Biochemist: The target is a DUF6194 domain-containing protein from Actinomycetes: MDAVTRCPALRHRQDARALPRRRRRRAAGSGGRHPGDRLGDTFLYYSPDGRVPRAGQPFATAVTKDYPGEPASGLDRPGAFRVNVHAGAEAFEAHCGHGPREASPPDGVDHRHRDVVLPHPVYARLGWVCVVDPAERSAAATRELLTTAHRLAALRHRRRSGER

The starting nanobody, numbered sequentially along its chain, is: EVQLQESGGGLVQAGGSLRLSCAASGRTSSILIIGWFRQAPGKEREFVAEIIGSDGSTYYADSVKGRFTISRDNAKNTVYLQMNSLKPEDTAVYYCAAFLGPGPEDKYWGQGTQVTVSS

In silico complex, binder last:
């Protein structure tokens, strides 16, 4: 069962596009798969026209494995996933108790702690938060964070369009 | 989309210095975070230092603060790690890393360069 099925908040974004995961580029002239290709990862983009933006970043993701170079979230368990949200500085501070740029590795955070809002293990200093195995305790916060991230993504999209 | 090539590793006596270089090519304007990690035998890869792409802010692991300096030359798309007052515990393979986004396909690593600090 993938992250979208277990987290209904990932399904309810007008003018957003959810992708089940990004494919690895296949080898020249033939198909190939890399270790990350079979994950049930989900990427949420602000997409007012329904297309995946080439230049834009997702405002939220859901991932199902820990990756090298990150503090582990403990995602090597059956059904485990982490929702990642580009919350911005204000929402980050409201949930984490400090500004994003005040995070310092090692940060003393238990990145394996489930069903609570945490600083993102890599992107906290850019205003990203996460929730491992979101459930009842974090459900309302997760919905609010996704709404905020979508609104901020829309604002960034308008700025890029106006700067052209 | 991004290629990273490290250089500058080697053997050095305790108290000595080394300067690592990481040349970046490809979609370098999309890099959100670029920096250095290291991995000693039998240990997990650990953060050393990073630069935030948008404003150039730098951050360091506590174990290297005051001894290591990260910097970049945007004209050459190159990031440097100046390592001073080296200790035997700094011995590791040092990896350059560039992170372009939160997905697994958005993380790029160099091949690594060995730094060995003898006592």

All structures and binding effects here are computed, not measured.

Does the binder swap L32S weaken the interaction?

Structural biologist: Yes, predicted binding falls sharply. L32 in CDR1 rests against target L126, which serine hardly reaches, so lost hydrophobic contact is a likely cause. The starting design remains the parent.

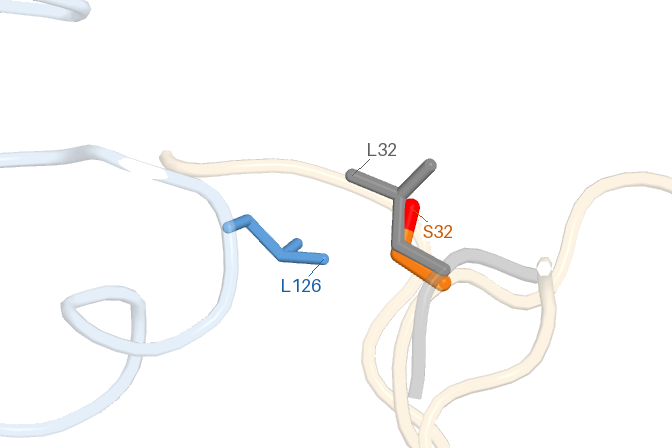
L32S beside target L126, with the old side chain gray, the new orange and the target blue. The close-ups each come from a single predicted structure, whose polar contacts are dashed; the text follows the consensus of the predictions, so the two can differ.

Biochemist: Is it fair to say that L32Q, G53A and D106G together outperform the parent?

Structural biologist: Yes, they are predicted to, making this the new parent. Q32 keeps the contact with target L126, while CDR2 position 53 still has no stable partner. CDR3 position 106 goes from grazing target Q57 to grazing R38 and Y123. The binder shifts, bringing its I52 against target R101 and its G103 into a backbone hydrogen bond with target Q57. No single swap can take the credit.

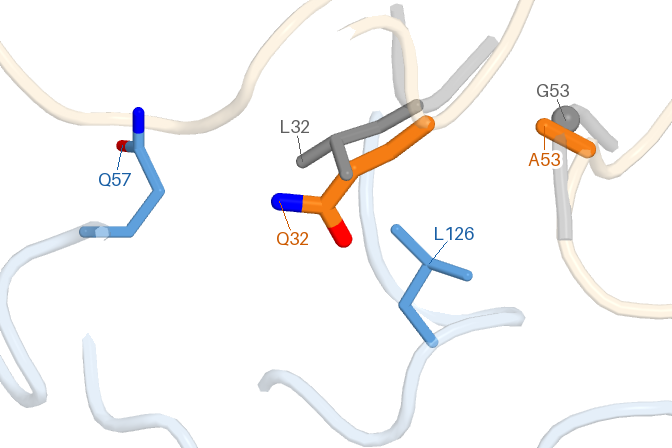
L32Q and G53A, with target Q57 and L126.

Biochemist: Is P102F an improvement?

Structural biologist: No, it's a large predicted step backward. P102 in CDR3 nestles against target Y123 and W128, with a backbone hydrogen bond to target R38. With phenylalanine, the binder cannot be placed reliably; perhaps the larger ring doesn't fit.

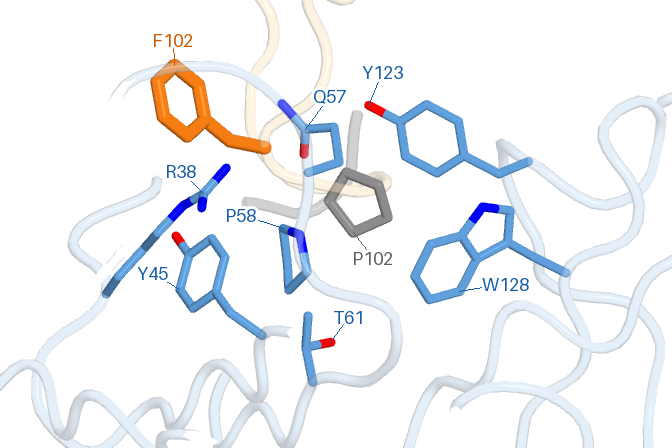
P102F laid onto the parent's pose, near target R38, Y123 and W128.

Biochemist: Is P102Y better, worse or the same as the parent?

Structural biologist: Far worse in the predictions, again without a dependable binding arrangement. Both aromatic swaps suggest that proline's compactness or rigidity matters beside target Y123 and W128.

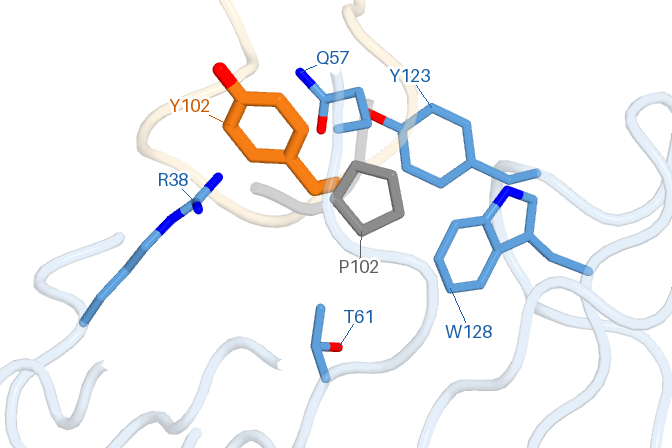
P102Y laid onto the parent's pose, near target T61, Y123 and W128.

Biochemist: Do I33V, S54T and Y59W weaken the interaction?

Structural biologist: Yes, modelled binding drops greatly. In CDR1, the shorter V33 keeps target L126 but loses Y123. In CDR2, position 54 still only brushes target R101, while W59 keeps target R125 and adds R101. The binder moves, losing F99's contact with target V122 and the backbone hydrogen bonds from its L100 and G101. Those losses may outweigh the gain.

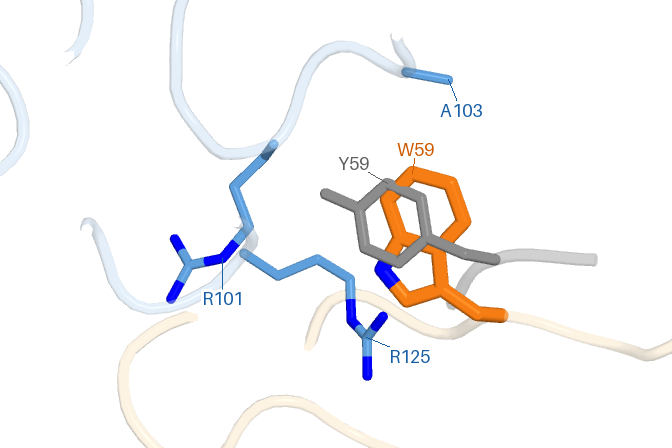
Y59W with target R101, A103 and R125.

Biochemist: Would you say E50W, L100I and E105G outperform the parent?

Structural biologist: No, they are expected to underperform badly. E50 in CDR2 forms a salt bridge with target R125; tryptophan instead lies against target P105 and V122, hydrogen-bonding to the former's backbone. In CDR3, position 100 loses its backbone bond to target Q57, and position 105 stays unengaged. The binder also shifts, so the lost charge pair is only one plausible cause.

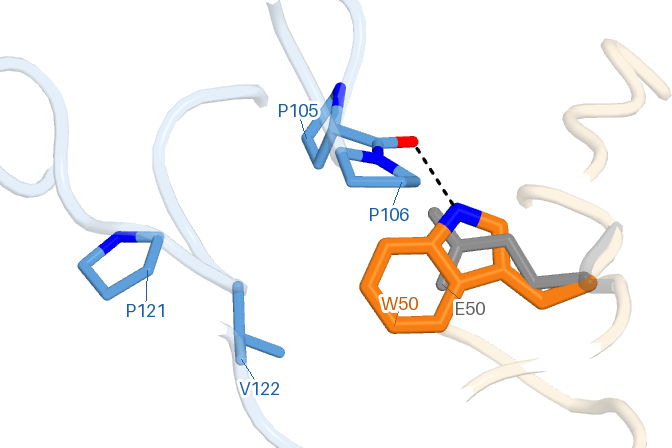
E50W near target P105 and V122, with the parent laid onto the new pose.

Biochemist: Does G106K improve on the parent?

Structural biologist: No, it's a predicted step backward. Glycine skims target R38 and Y123, whereas lysine finds no lasting partner, and binder G103 loses its bond to target Q57. The loop may need glycine's flexibility.

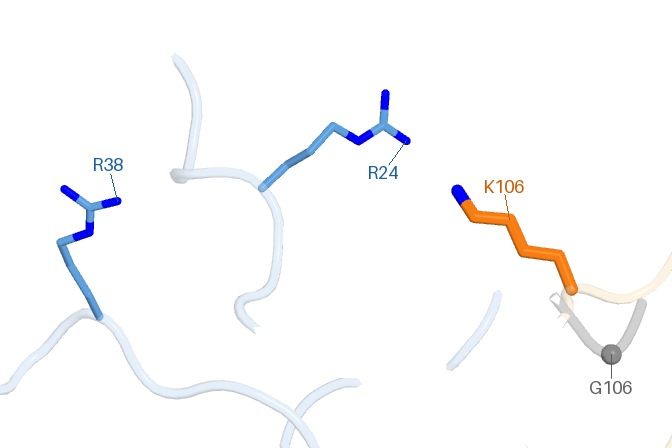
G106K with target R24 and R38.

Biochemist: Is I52L better, worse or the same?

Structural biologist: Worse, as modelled. This CDR2 residue keeps target R101 but trades L126 for R125. Although binder S54 gains a hydrogen bond to target R101, the hydrophobic contact afforded by isoleucine's shape seems more valuable.

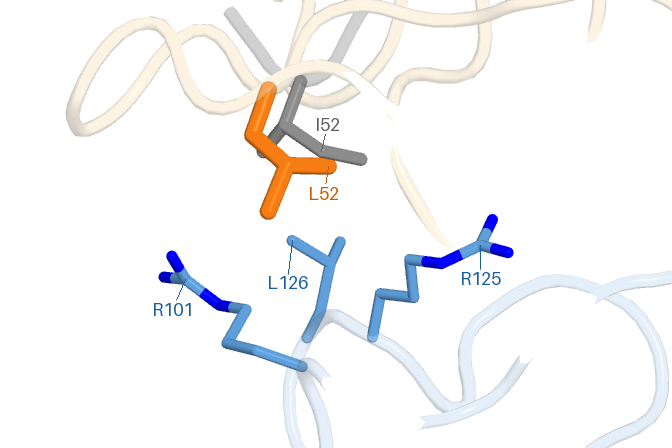
I52L with target R101, R125 and L126.

Biochemist: Do S57R, L100I and G101D weaken the interaction?

Structural biologist: No, predicted binding is essentially unaffected, and the parent stays. In CDR2, S57 hydrogen-bonds to target R101; arginine instead lies against it, bringing like charges together, and bonds to target R125's backbone. D101 keeps the backbone bond to target Y123 and adds contact with P58. The shifted binder gains other packing, but its positions 100 and 103 lose their bonds to target Q57. Gains and losses may cancel.

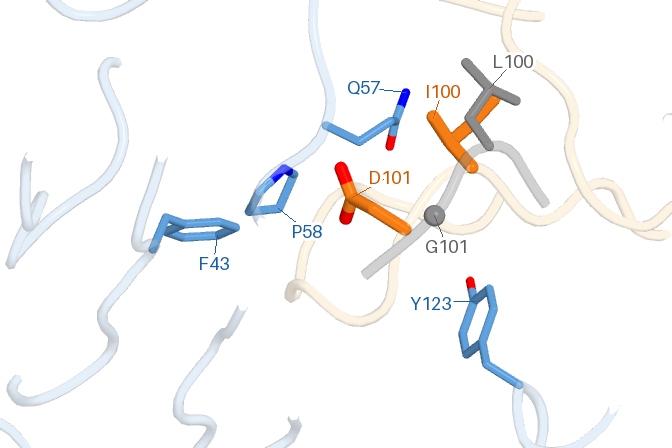
G101D and L100I, with target F43, Q57, P58 and Y123.

Biochemist: Is it fair to say G103A outperforms the parent?

Structural biologist: No, it is predicted to underperform. Glycine's backbone hydrogen-bonds to target R38 and Q57. Alanine keeps only the latter bond, and its new contact with target P58 apparently doesn't compensate.

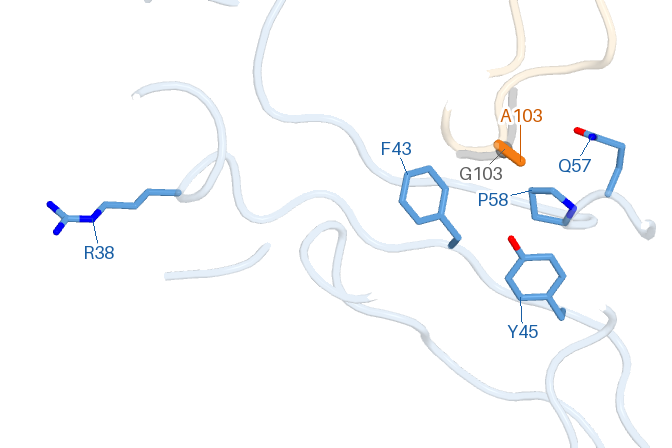
G103A with target R38, Q57 and P58.

Biochemist: Is K107T an improvement?

Structural biologist: Yes, a predicted improvement, and it becomes the parent. K107 in CDR3 lies against target Y67 and E70, forming a salt bridge with the latter. Threonine simply hydrogen-bonds to that glutamate. These contacts don't explain the gain.

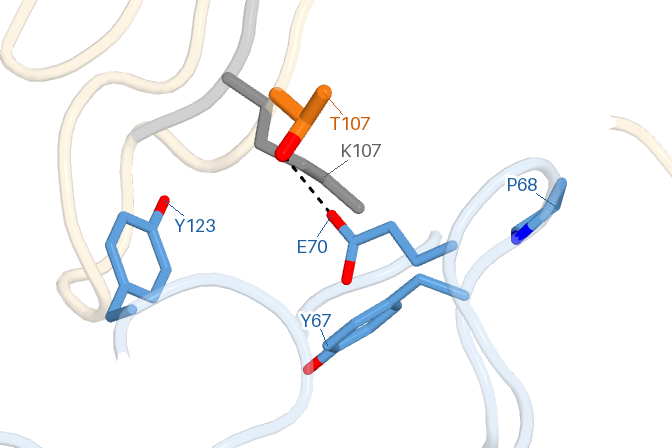
K107T with target Y67, P68, E70 and Y123.

Biochemist: Is I52Q better, worse or the same as this parent?

Structural biologist: Much worse, by prediction. Isoleucine sits against target R101 and L126, while polar glutamine only grazes R125 and L126. As with leucine, weaker contact with target L126 may be responsible.

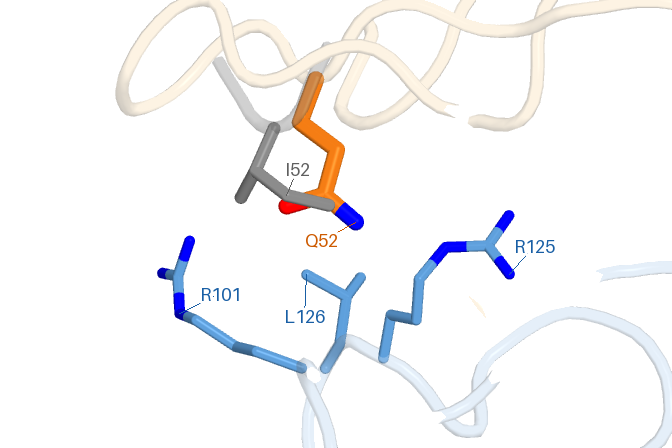
I52Q with target R101, R125 and L126.

Biochemist: Do S57K, Y59I and P102N weaken the interaction?

Structural biologist: Yes, computed binding is far weaker. In the parent, S57 and Y59 hydrogen-bond to target R101, and P102 meets target Y123 and W128. The new design's placement is too uncertain to read contacts from. Earlier swaps make the lost proline a suspect, though it isn't isolated here.

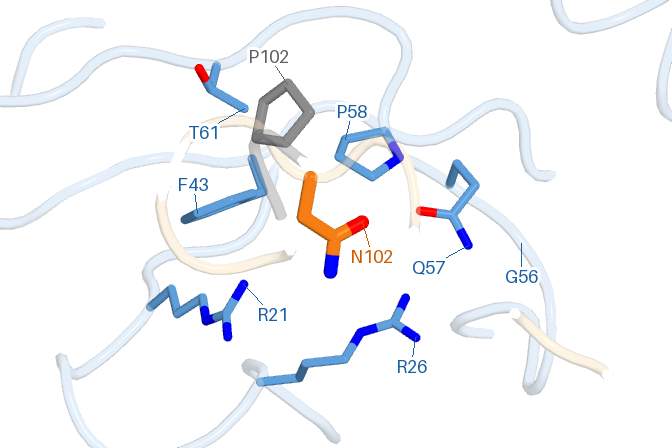
P102N with target F43, Q57, P58 and T61.

Biochemist: Would you say Y59L, G103A and P104M outperform the parent?

Structural biologist: No, they fall far short in the predictions. The binder shifts, and L59 keeps target R125 but exchanges R101 for S104 and P105. A103 meets target P58 without bonding to Q57, and M104 loses proline's contact with target F43. Both CDR2 and CDR3 may suffer.

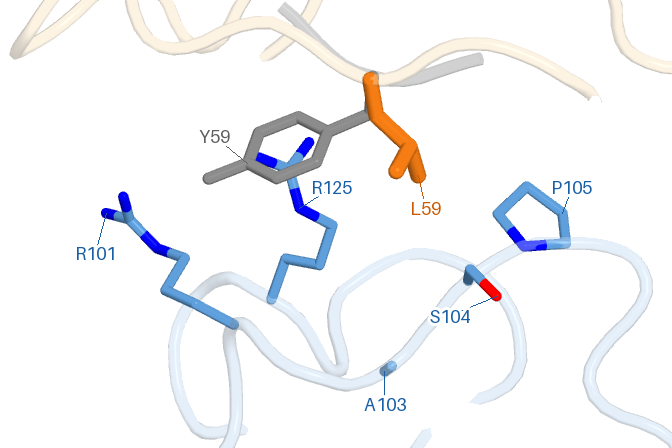
Y59L with target R101, S104, P105 and R125.

Biochemist: Is the design with S57R, Y59W and F99N an improvement?

Structural biologist: No, it's a large predicted setback. R57 bonds to the backbone of target R101 and R125, but W59 loses tyrosine's hold on R101. F99 in CDR3 covers target V122 and Y123; the smaller, polar asparagine engages only Y123, adding a hydrogen bond. The binder shifts, separating its I52 from target R101 and L126, and its T107 from target E70.

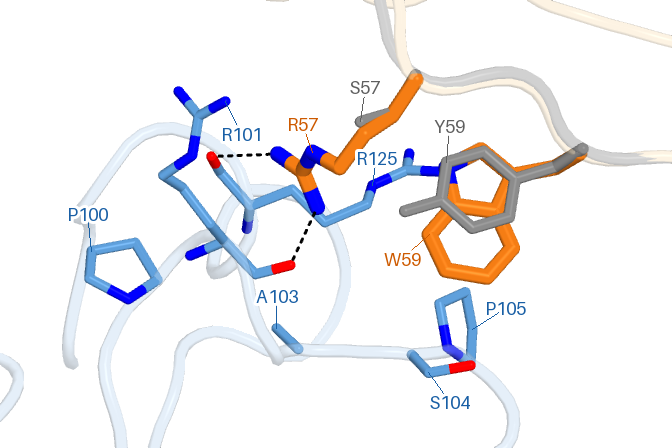
Y59W and S57R near target R101 and R125, with the parent laid onto the new pose.

Biochemist: Which design comes out best?

Structural biologist: The one carrying L32Q, G53A, D106G and K107T, predicted to bind far better than the start, with a confidently modelled interface: EVQLQESGGGLVQAGGSLRLSCAASGRTSSIQIIGWFRQAPGKEREFVAEIIASDGSTYYADSVKGRFTISRDNAKNTVYLQMNSLKPEDTAVYYCAAFLGPGPEGTYWGQGTQVTVSS

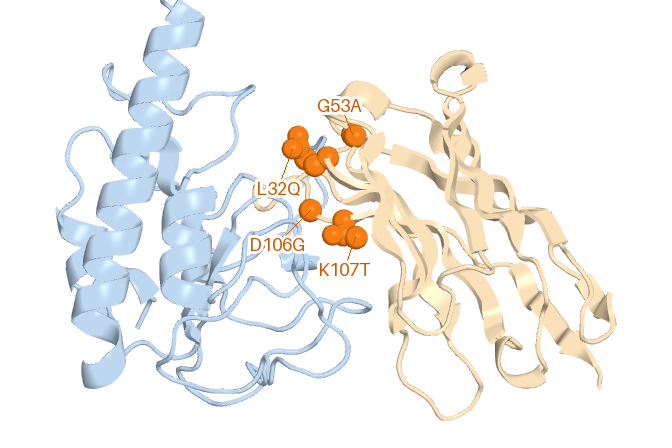
The final complex, with the target pale blue, the binder pale orange and changed side chains as orange spheres.

Biochemist: What does this target want from a binder?

Structural biologist: The predictions favor hydrophobic side chains at binder I33, I52, F99 and P102, covering target V122, Y123, L126 and W128. They favor acidic E50 and D55 opposite target R125 and R101, with the hydroxyl-bearing binder residues S57 and Y59 also bonding to that second arginine. In CDR3, they favor backbone bonds from L100, G101 and G103 to target Q57 and Y123, proline at 104 against target F43, glycine at 106, and threonine at 107 facing target E70.

They disfavor aromatics at binder position 102, serine at 32, alanine at 103, lysine at 106, and glutamine or even leucine at 52.